The target was an antibiotic biosynthesis monooxygenase from Alphaproteobacteria, possibly a single domain of it, with this sequence: MPFAITVDFELAEGAREEFLKLVKANAAASVRDEPGCSRFDVLTPRGVGGGGDRVFLYEIYDDRTAFEAHLRTPHFADFDSATRPLVRRKTVVEFDVSEGGAP

The starting binder was a nanobody (VHH): EVQLVESGGGLVQPGGSLRLSCAASGFTIIGAYMAWFRQAPGKEREFVAESSVSGITNYGASVVGRFTMSRDDSKNTVYLQMNSLRAEDTAVYYCAALTIFGTSLEYAYWGQGTLVTVSS

The two are predicted to dock like this:
Amino acid sequence: MPFAITVDFELAEGAREEFLKLVKANAAASVRDEPGCSRFDVLTPRGVGGGGDRVFLYEIYDDRTAFEAHLRTPHFADFDSATRPLVRRKTVVEFDVSEGGAP
Amino acid sequence: EVQLVESGGGLVQPGGSLRLSCAASGFTIIGAYMAWFRQAPGKEREFVAESSVSGITNYGASVVGRFTMSRDDSKNTVYLQMNSLRAEDTAVYYCAALTIFGTSLEYAYWGQGTLVTVSS
């Protein structure tokens, strides 16, 4: 059963540009190098009113084991260590995919 | 519910070694930041060691080179191997966890602690 992750980041002031660089590198490496990662979207809010310090991730893995393998990759380790001082708050939620969208 | 149970504390001579264990239940340590802290009498709690969710370990300056943190995912347990112990290592040692899921950047779960006494 596909395993989905959402991550909601609230960033430290002034951290947006560096954080986006790092998270985009992690996203690209995850899809490129992890056979168990089928999707890794980096989302920023649309509209006005302070959306510049928020970044949202939507990730899909083959199963929980594939997500756990992602956590052990060098690209995740680099991302995690480099972004830790850039993040004010992080919320991670796991989901089972009960109905998939069309490819 | 989440529980962390430390064991392995005791009395040891200076220069000796001791291995602490922290057994986790109610969550898997896979996907968790795990850490050891210590608190000596009359002192503030001090960071000792951390294992990130990816398994990278970091150590406090006072213990680097002497202490080694490791994990055994199959037993849902983390360890602290303490070598070349000194009198100033005497403290209650606490295991702490920050699970990757949820809304926290600070260690939320703490064990009861295990006492390590380094004395001749």

The target site comprised helical residues from Arg64 to Arg84, the loop residue Val87, and a strand from Arg88 to Glu94. Numbering runs sequentially along each chain and follows no antibody scheme. All structures and statements about binding are predictions from modelled interfaces, not measurements. Each trial altered the incumbent, the best design up to that point, and replacements were carried forward only where stated.

In trial 1, G102N and T103P in CDR3 underperformed the starting design in silico. Both would restrict the loop's flexibility, but neither design was placed reliably on the target, so contacts could not explain the result.

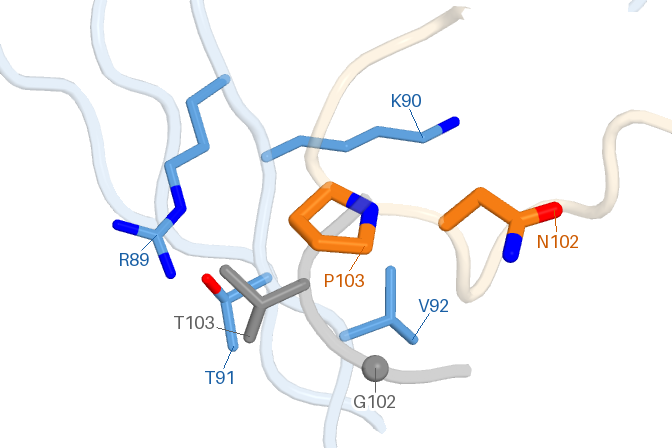
G102N and T103P near target Arg89 to Val92, with old side chains gray, new ones orange and target residues blue. These views use one predicted model apiece and draw its polar contacts as dashes; the text follows the consensus of the predictions, so the two can differ.

Trial 2 paired T103P with S104D and was less likely to bind, by the model. CDR3 gained a rigid residue and a negative charge, and its position on the target remained uncertain.

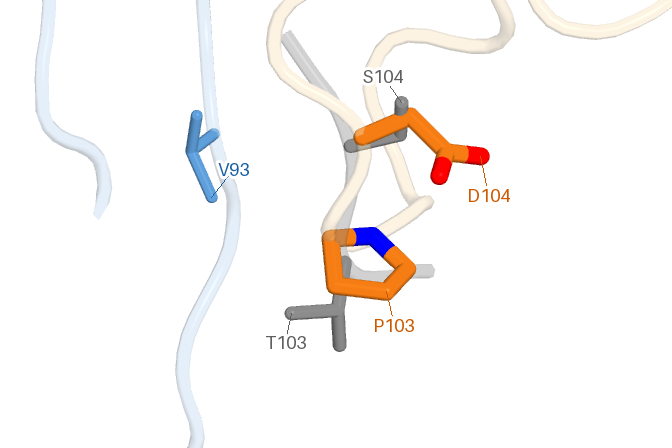
T103P and S104D near target Val93, with the old binder laid onto the new pose.

F101Y and L105S, in trial 3, were together expected to hurt. They made two hydrophobic CDR3 positions more polar, again without a dependable pose to interpret.

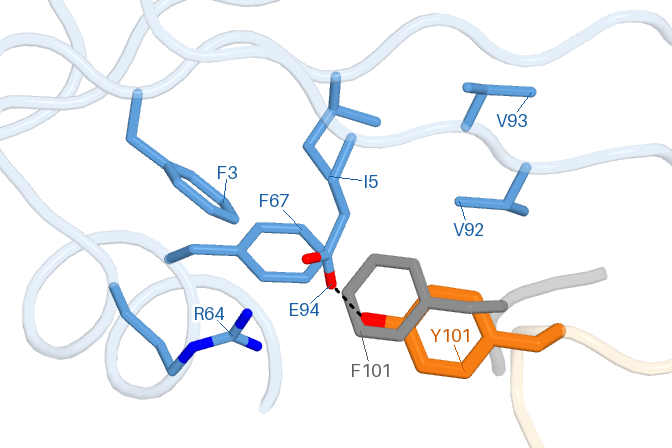
F101Y among target Ile5, Phe67, Val92 and Glu94.

Trial 4, S52V in CDR2 with T103V in CDR3, underperformed in silico. Exchanging two hydroxyl-bearing side chains for valine left the binding mode unresolved.

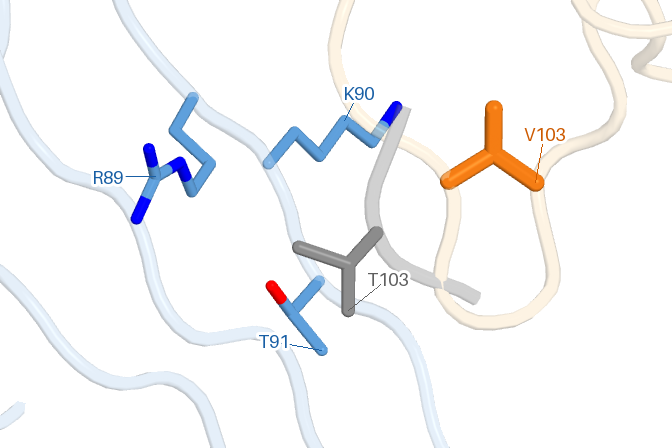
T103V beside target Arg89, Lys90 and Thr91.

With G31L in CDR1 and S104N in CDR3, in trial 5, the modelled interface improved greatly. A well-defined pose emerged, with binder Leu31 against target Phe67 and Glu68, while binder Asn104 only grazed target Lys90. Leucine plausibly supplied nonpolar surface that glycine lacked, although neither replacement was tested alone. This design became the incumbent.

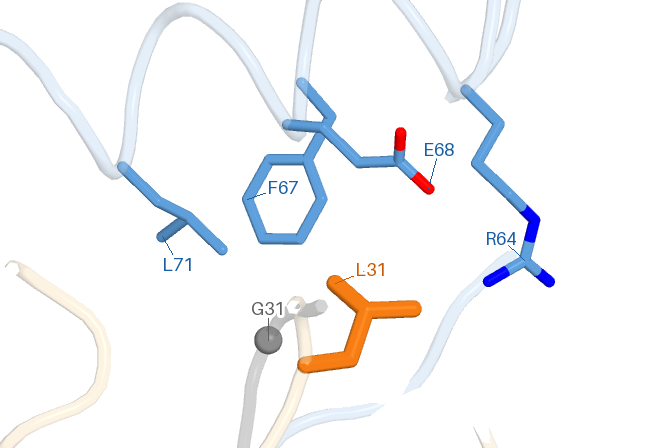
G31L beside target Arg64, Phe67, Glu68 and Leu71.

Trial 6 introduced Y33W and F101S and was far less likely to bind, by the model. In CDR1, Tyr33 had hydrogen-bonded to target Asp80, while CDR3's Phe101 had rested against target Ile5, Phe67, Val92 and Glu94. The pose became uncertain, perhaps because tryptophan lacks the hydroxyl and serine cannot fill the space of a ring.

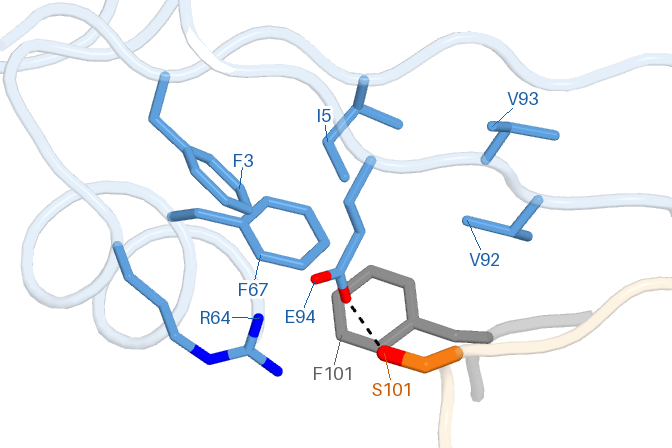
F101S among target Ile5, Phe67, Val92 and Glu94.

In trial 7, N58K in CDR2 and G102N outperformed the incumbent in silico, and both were kept. Their own contacts did not explain the gain: binder Lys58 brought a like charge near target Arg84, where asparagine had made no lasting contact, and position 102 traded a backbone hydrogen bond with target Val92 for a marginal contact with Lys90.

The benefit may have come from a rearrangement of CDR3. Binder Thr103 gained a backbone hydrogen bond with target Lys90, binder Leu105 met target Val87, and binder Ile100 moved from target Leu71 to Phe67. Meanwhile, binder Leu31 and Phe101 lost their packing with target Phe67 and Ile5, respectively.

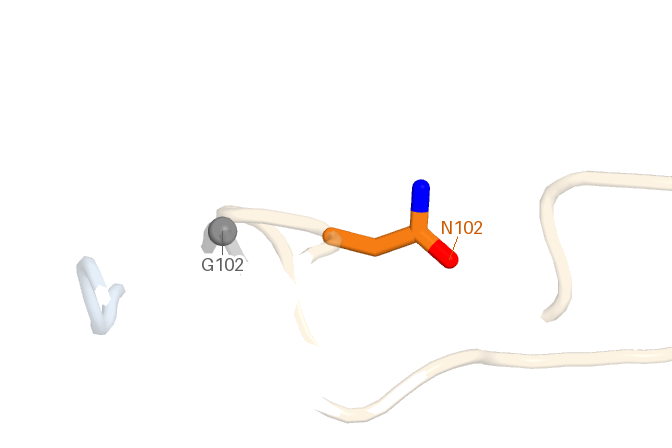
G102N, with the old binder laid onto the new pose and no target residue near enough to draw.

Under F101N and N102Y, in trial 8, the modelled interface deteriorated sharply. Binder Asn101 hydrogen-bonded to the backbone of target Val92 but lost the ring's contact with Glu94. Binder Tyr102 lay against target Val87 and Lys90, taking over the Val87 contact from binder Leu105 and the backbone bond from binder Thr103. New contacts along the shifted loop apparently did not compensate for those lost.

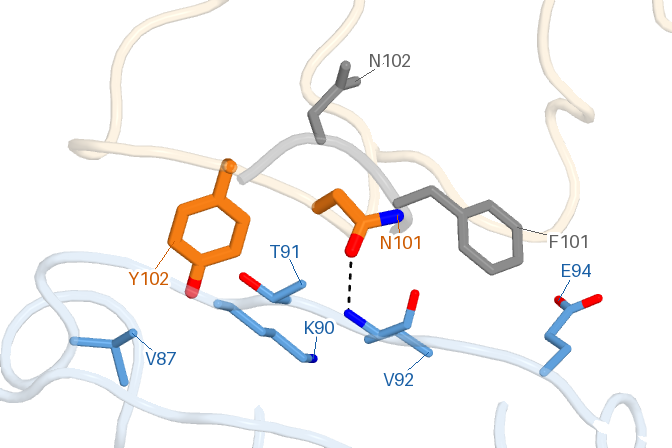
F101N and N102Y with target Val87, Lys90, Val92 and Glu94.

Trial 9, L31M with F101Y, underperformed in silico. Binder Met31 sat more closely against target Phe67 and Glu68 than leucine had, and binder Tyr101 retained the ring's packing while adding a hydrogen bond to target Glu94. These apparent gains left the decline unexplained.

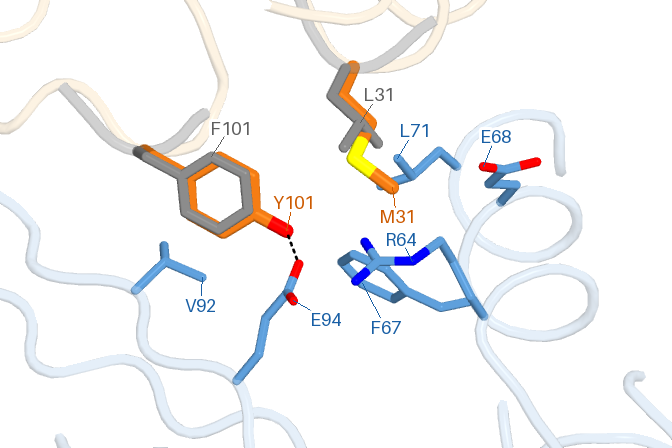
L31M and F101Y with target Phe67, Glu68, Val92 and Glu94.

Y33E and T103E, in trial 10, were expected to hurt considerably. The glutamates formed salt bridges with target Arg84 and Arg89, respectively. However, binder Tyr33's bond to target Asp80 disappeared, as did the backbone bond to target Lys90 and the salt bridge from binder Glu50 to target Arg84. The new charge pairs seemed to displace more useful interactions.

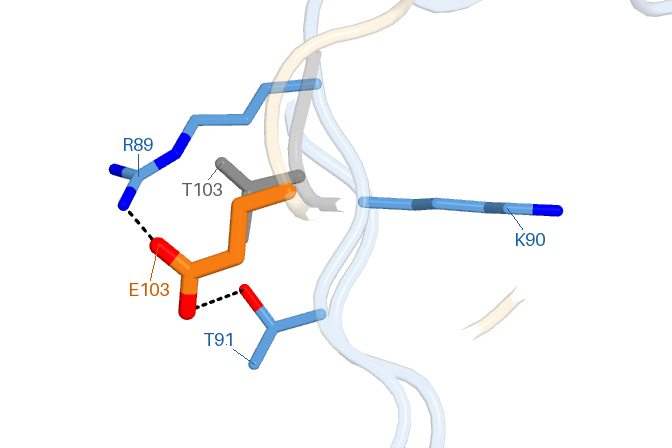
T103E beside target Arg89, Lys90 and Thr91.

Trial 11 combined Y33K with I100P and was much less likely to bind, by the model. No reliable pose remained. Lysine may have been repelled by target Arg84, against which the tyrosine had lain, and proline may have bent CDR3 away from target Phe67.

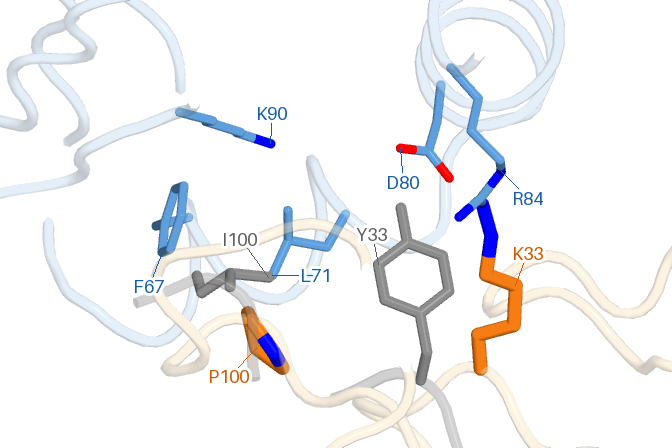
Y33K and I100P with target Phe67, Leu71, Asp80 and Arg84.

In trial 12, L31I and S54E underperformed by a wide margin in silico. Binder Leu31 had only brushed the target, whereas CDR2's Ser54 had sat against target Ala77. The variant could not be placed with confidence, possibly because a larger, acidic side chain was unwelcome near target Asp80.

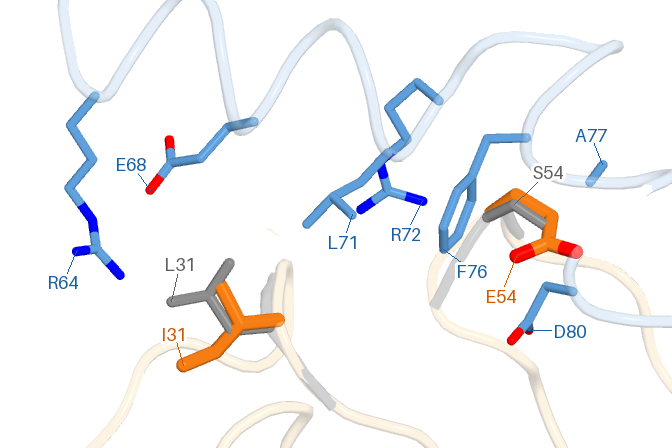
L31I and S54E with target Glu68, Leu71, Ala77 and Asp80.

With Y33W and E50D, in trial 13, the modelled interface deteriorated markedly. Binder Tyr33 and CDR2's Glu50 had together engaged target Asp80 and Arg84, and the pose was now undefined. A bulkier ring and a shorter acid may have preserved the general chemistry but spoiled the geometry.

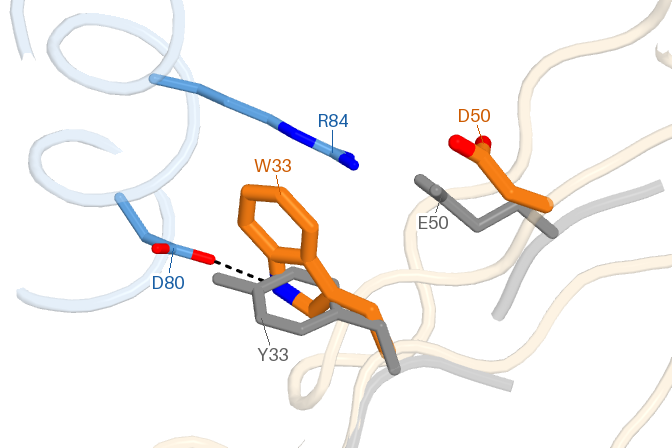
Y33W and E50D beside target Asp80 and Arg84.

S52T and G55V in CDR2, in trial 14, were expected to help, and both entered the incumbent. Binder Thr52, like serine, scarcely reached target Asp80. Binder Val55 leaned against target Arg72, where glycine had made no steady contact, and binder Ser54 gained a hydrogen bond to the backbone of target Leu71. Valine probably suited the aliphatic stem of the arginine, though its contribution was not isolated.

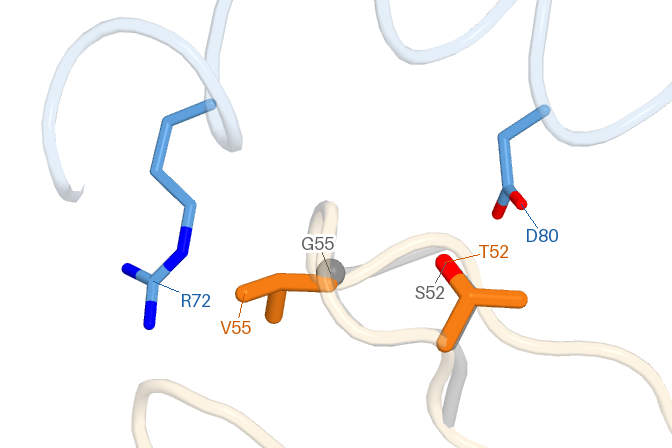
S52T and G55V with target Arg72 and Asp80.

Trial 15, N102S with T103P, underperformed heavily in silico. Both the light contact from position 102 and the backbone bond from position 103 to target Lys90 persisted, so the contacts offered no explanation. Strain from proline was one possibility.

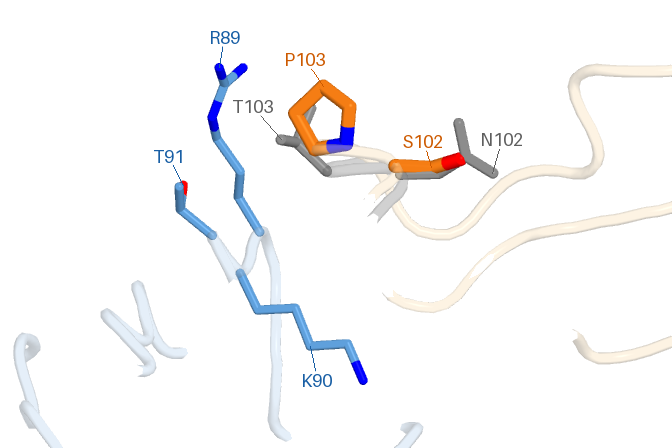
N102S and T103P beside target Arg89, Lys90 and Thr91.

In trial 16, T57P and T103P made the nanobody far less likely to bind, by the model. Binder Thr57 had no stable target partner, while binder Thr103 had paired with the backbone of target Lys90. The pose became unreliable, suggesting that proline distorted CDR2, CDR3 or both.

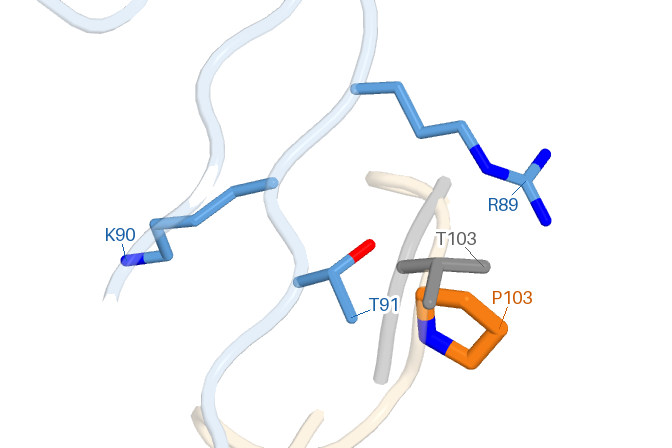
T103P near target Arg89, Lys90 and Thr91.

Y33H and S54L, in trial 17, were expected to hurt substantially. The original residues had hydrogen-bonded to target Asp80 and the Leu71 backbone, respectively, and no clear pose survived their replacement. Histidine may have been too short, or leucine too bulky beside target Ala77.

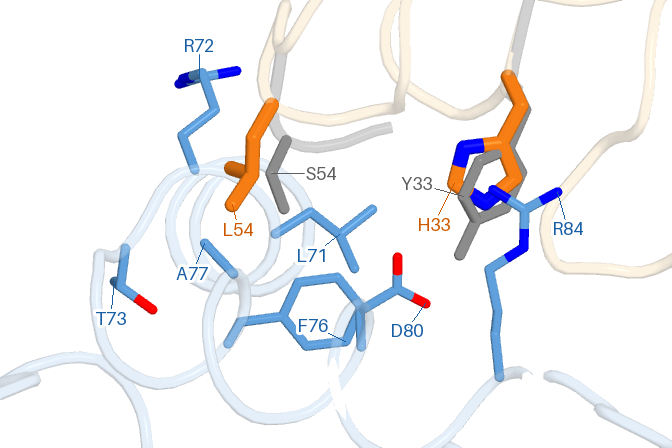
Y33H and S54L with target Leu71, Ala77, Asp80 and Arg84.

After L31I and L105V, in trial 18, the modelled interface deteriorated greatly. Position 31 remained in marginal contact, but binder Val105 only skimmed target Val87 and Arg88, whereas leucine had fitted against Val87 and Lys90. Valine's shorter reach was a plausible cause.

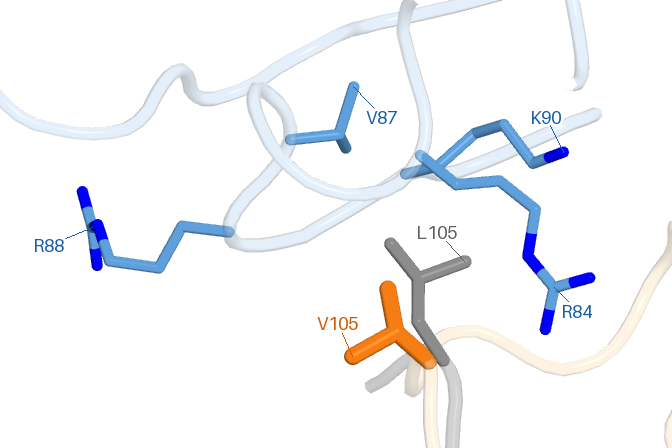
L105V among target Arg84, Val87, Arg88 and Lys90.

The best design overall was that of trial 14, which far outperformed the start in silico and carried G31L, S52T, G55V, N58K, G102N and S104N: EVQLVESGGGLVQPGGSLRLSCAASGFTIILAYMAWFRQAPGKEREFVAESTVSVITKYGASVVGRFTMSRDDSKNTVYLQMNSLRAEDTAVYYCAALTIFNTNLEYAYWGQGTLVTVSS

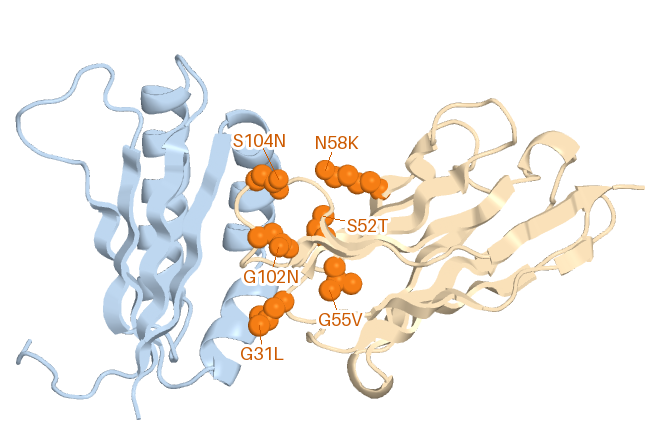
The final complex, with the target pale blue, the binder pale orange and side chains differing from the start as orange spheres.

The predictions favored a binder that engaged both the helices and the strand, as in the confidently modelled final complex. On the helices, this meant a hydroxyl-bearing ring at binder Tyr33 for target Asp80 and Arg84, and a long acid at binder Glu50 for Arg84. Small, polar Ser54 in CDR2 fitted against target Leu71 and Ala77. Aliphatic side chains at binder Ile30, Val53, Val55 and Ile100 covered target Phe67, Glu68, Leu71, Arg72 and Phe76. Framework Asp73 formed a salt bridge with target Arg72, despite the nearby like charge of binder Arg71. Along the strand, the model favored an aromatic Phe101 against target Val92 and Glu94, backbone pairing between binder Thr103 and target Lys90, and leucine's reach at position 105 toward target Val87 and Lys90.

Because replacements came in pairs, individual preferences remained inferences. Still, every variant that replaced binder Tyr33, Ser54, Phe101 or Leu105, or put proline at 103, underperformed in silico. The predictions favored adding hydrophobic side chains at peripheral glycines such as 31 and 55, and disfavored trading established contacts for new hydrogen bonds or salt bridges.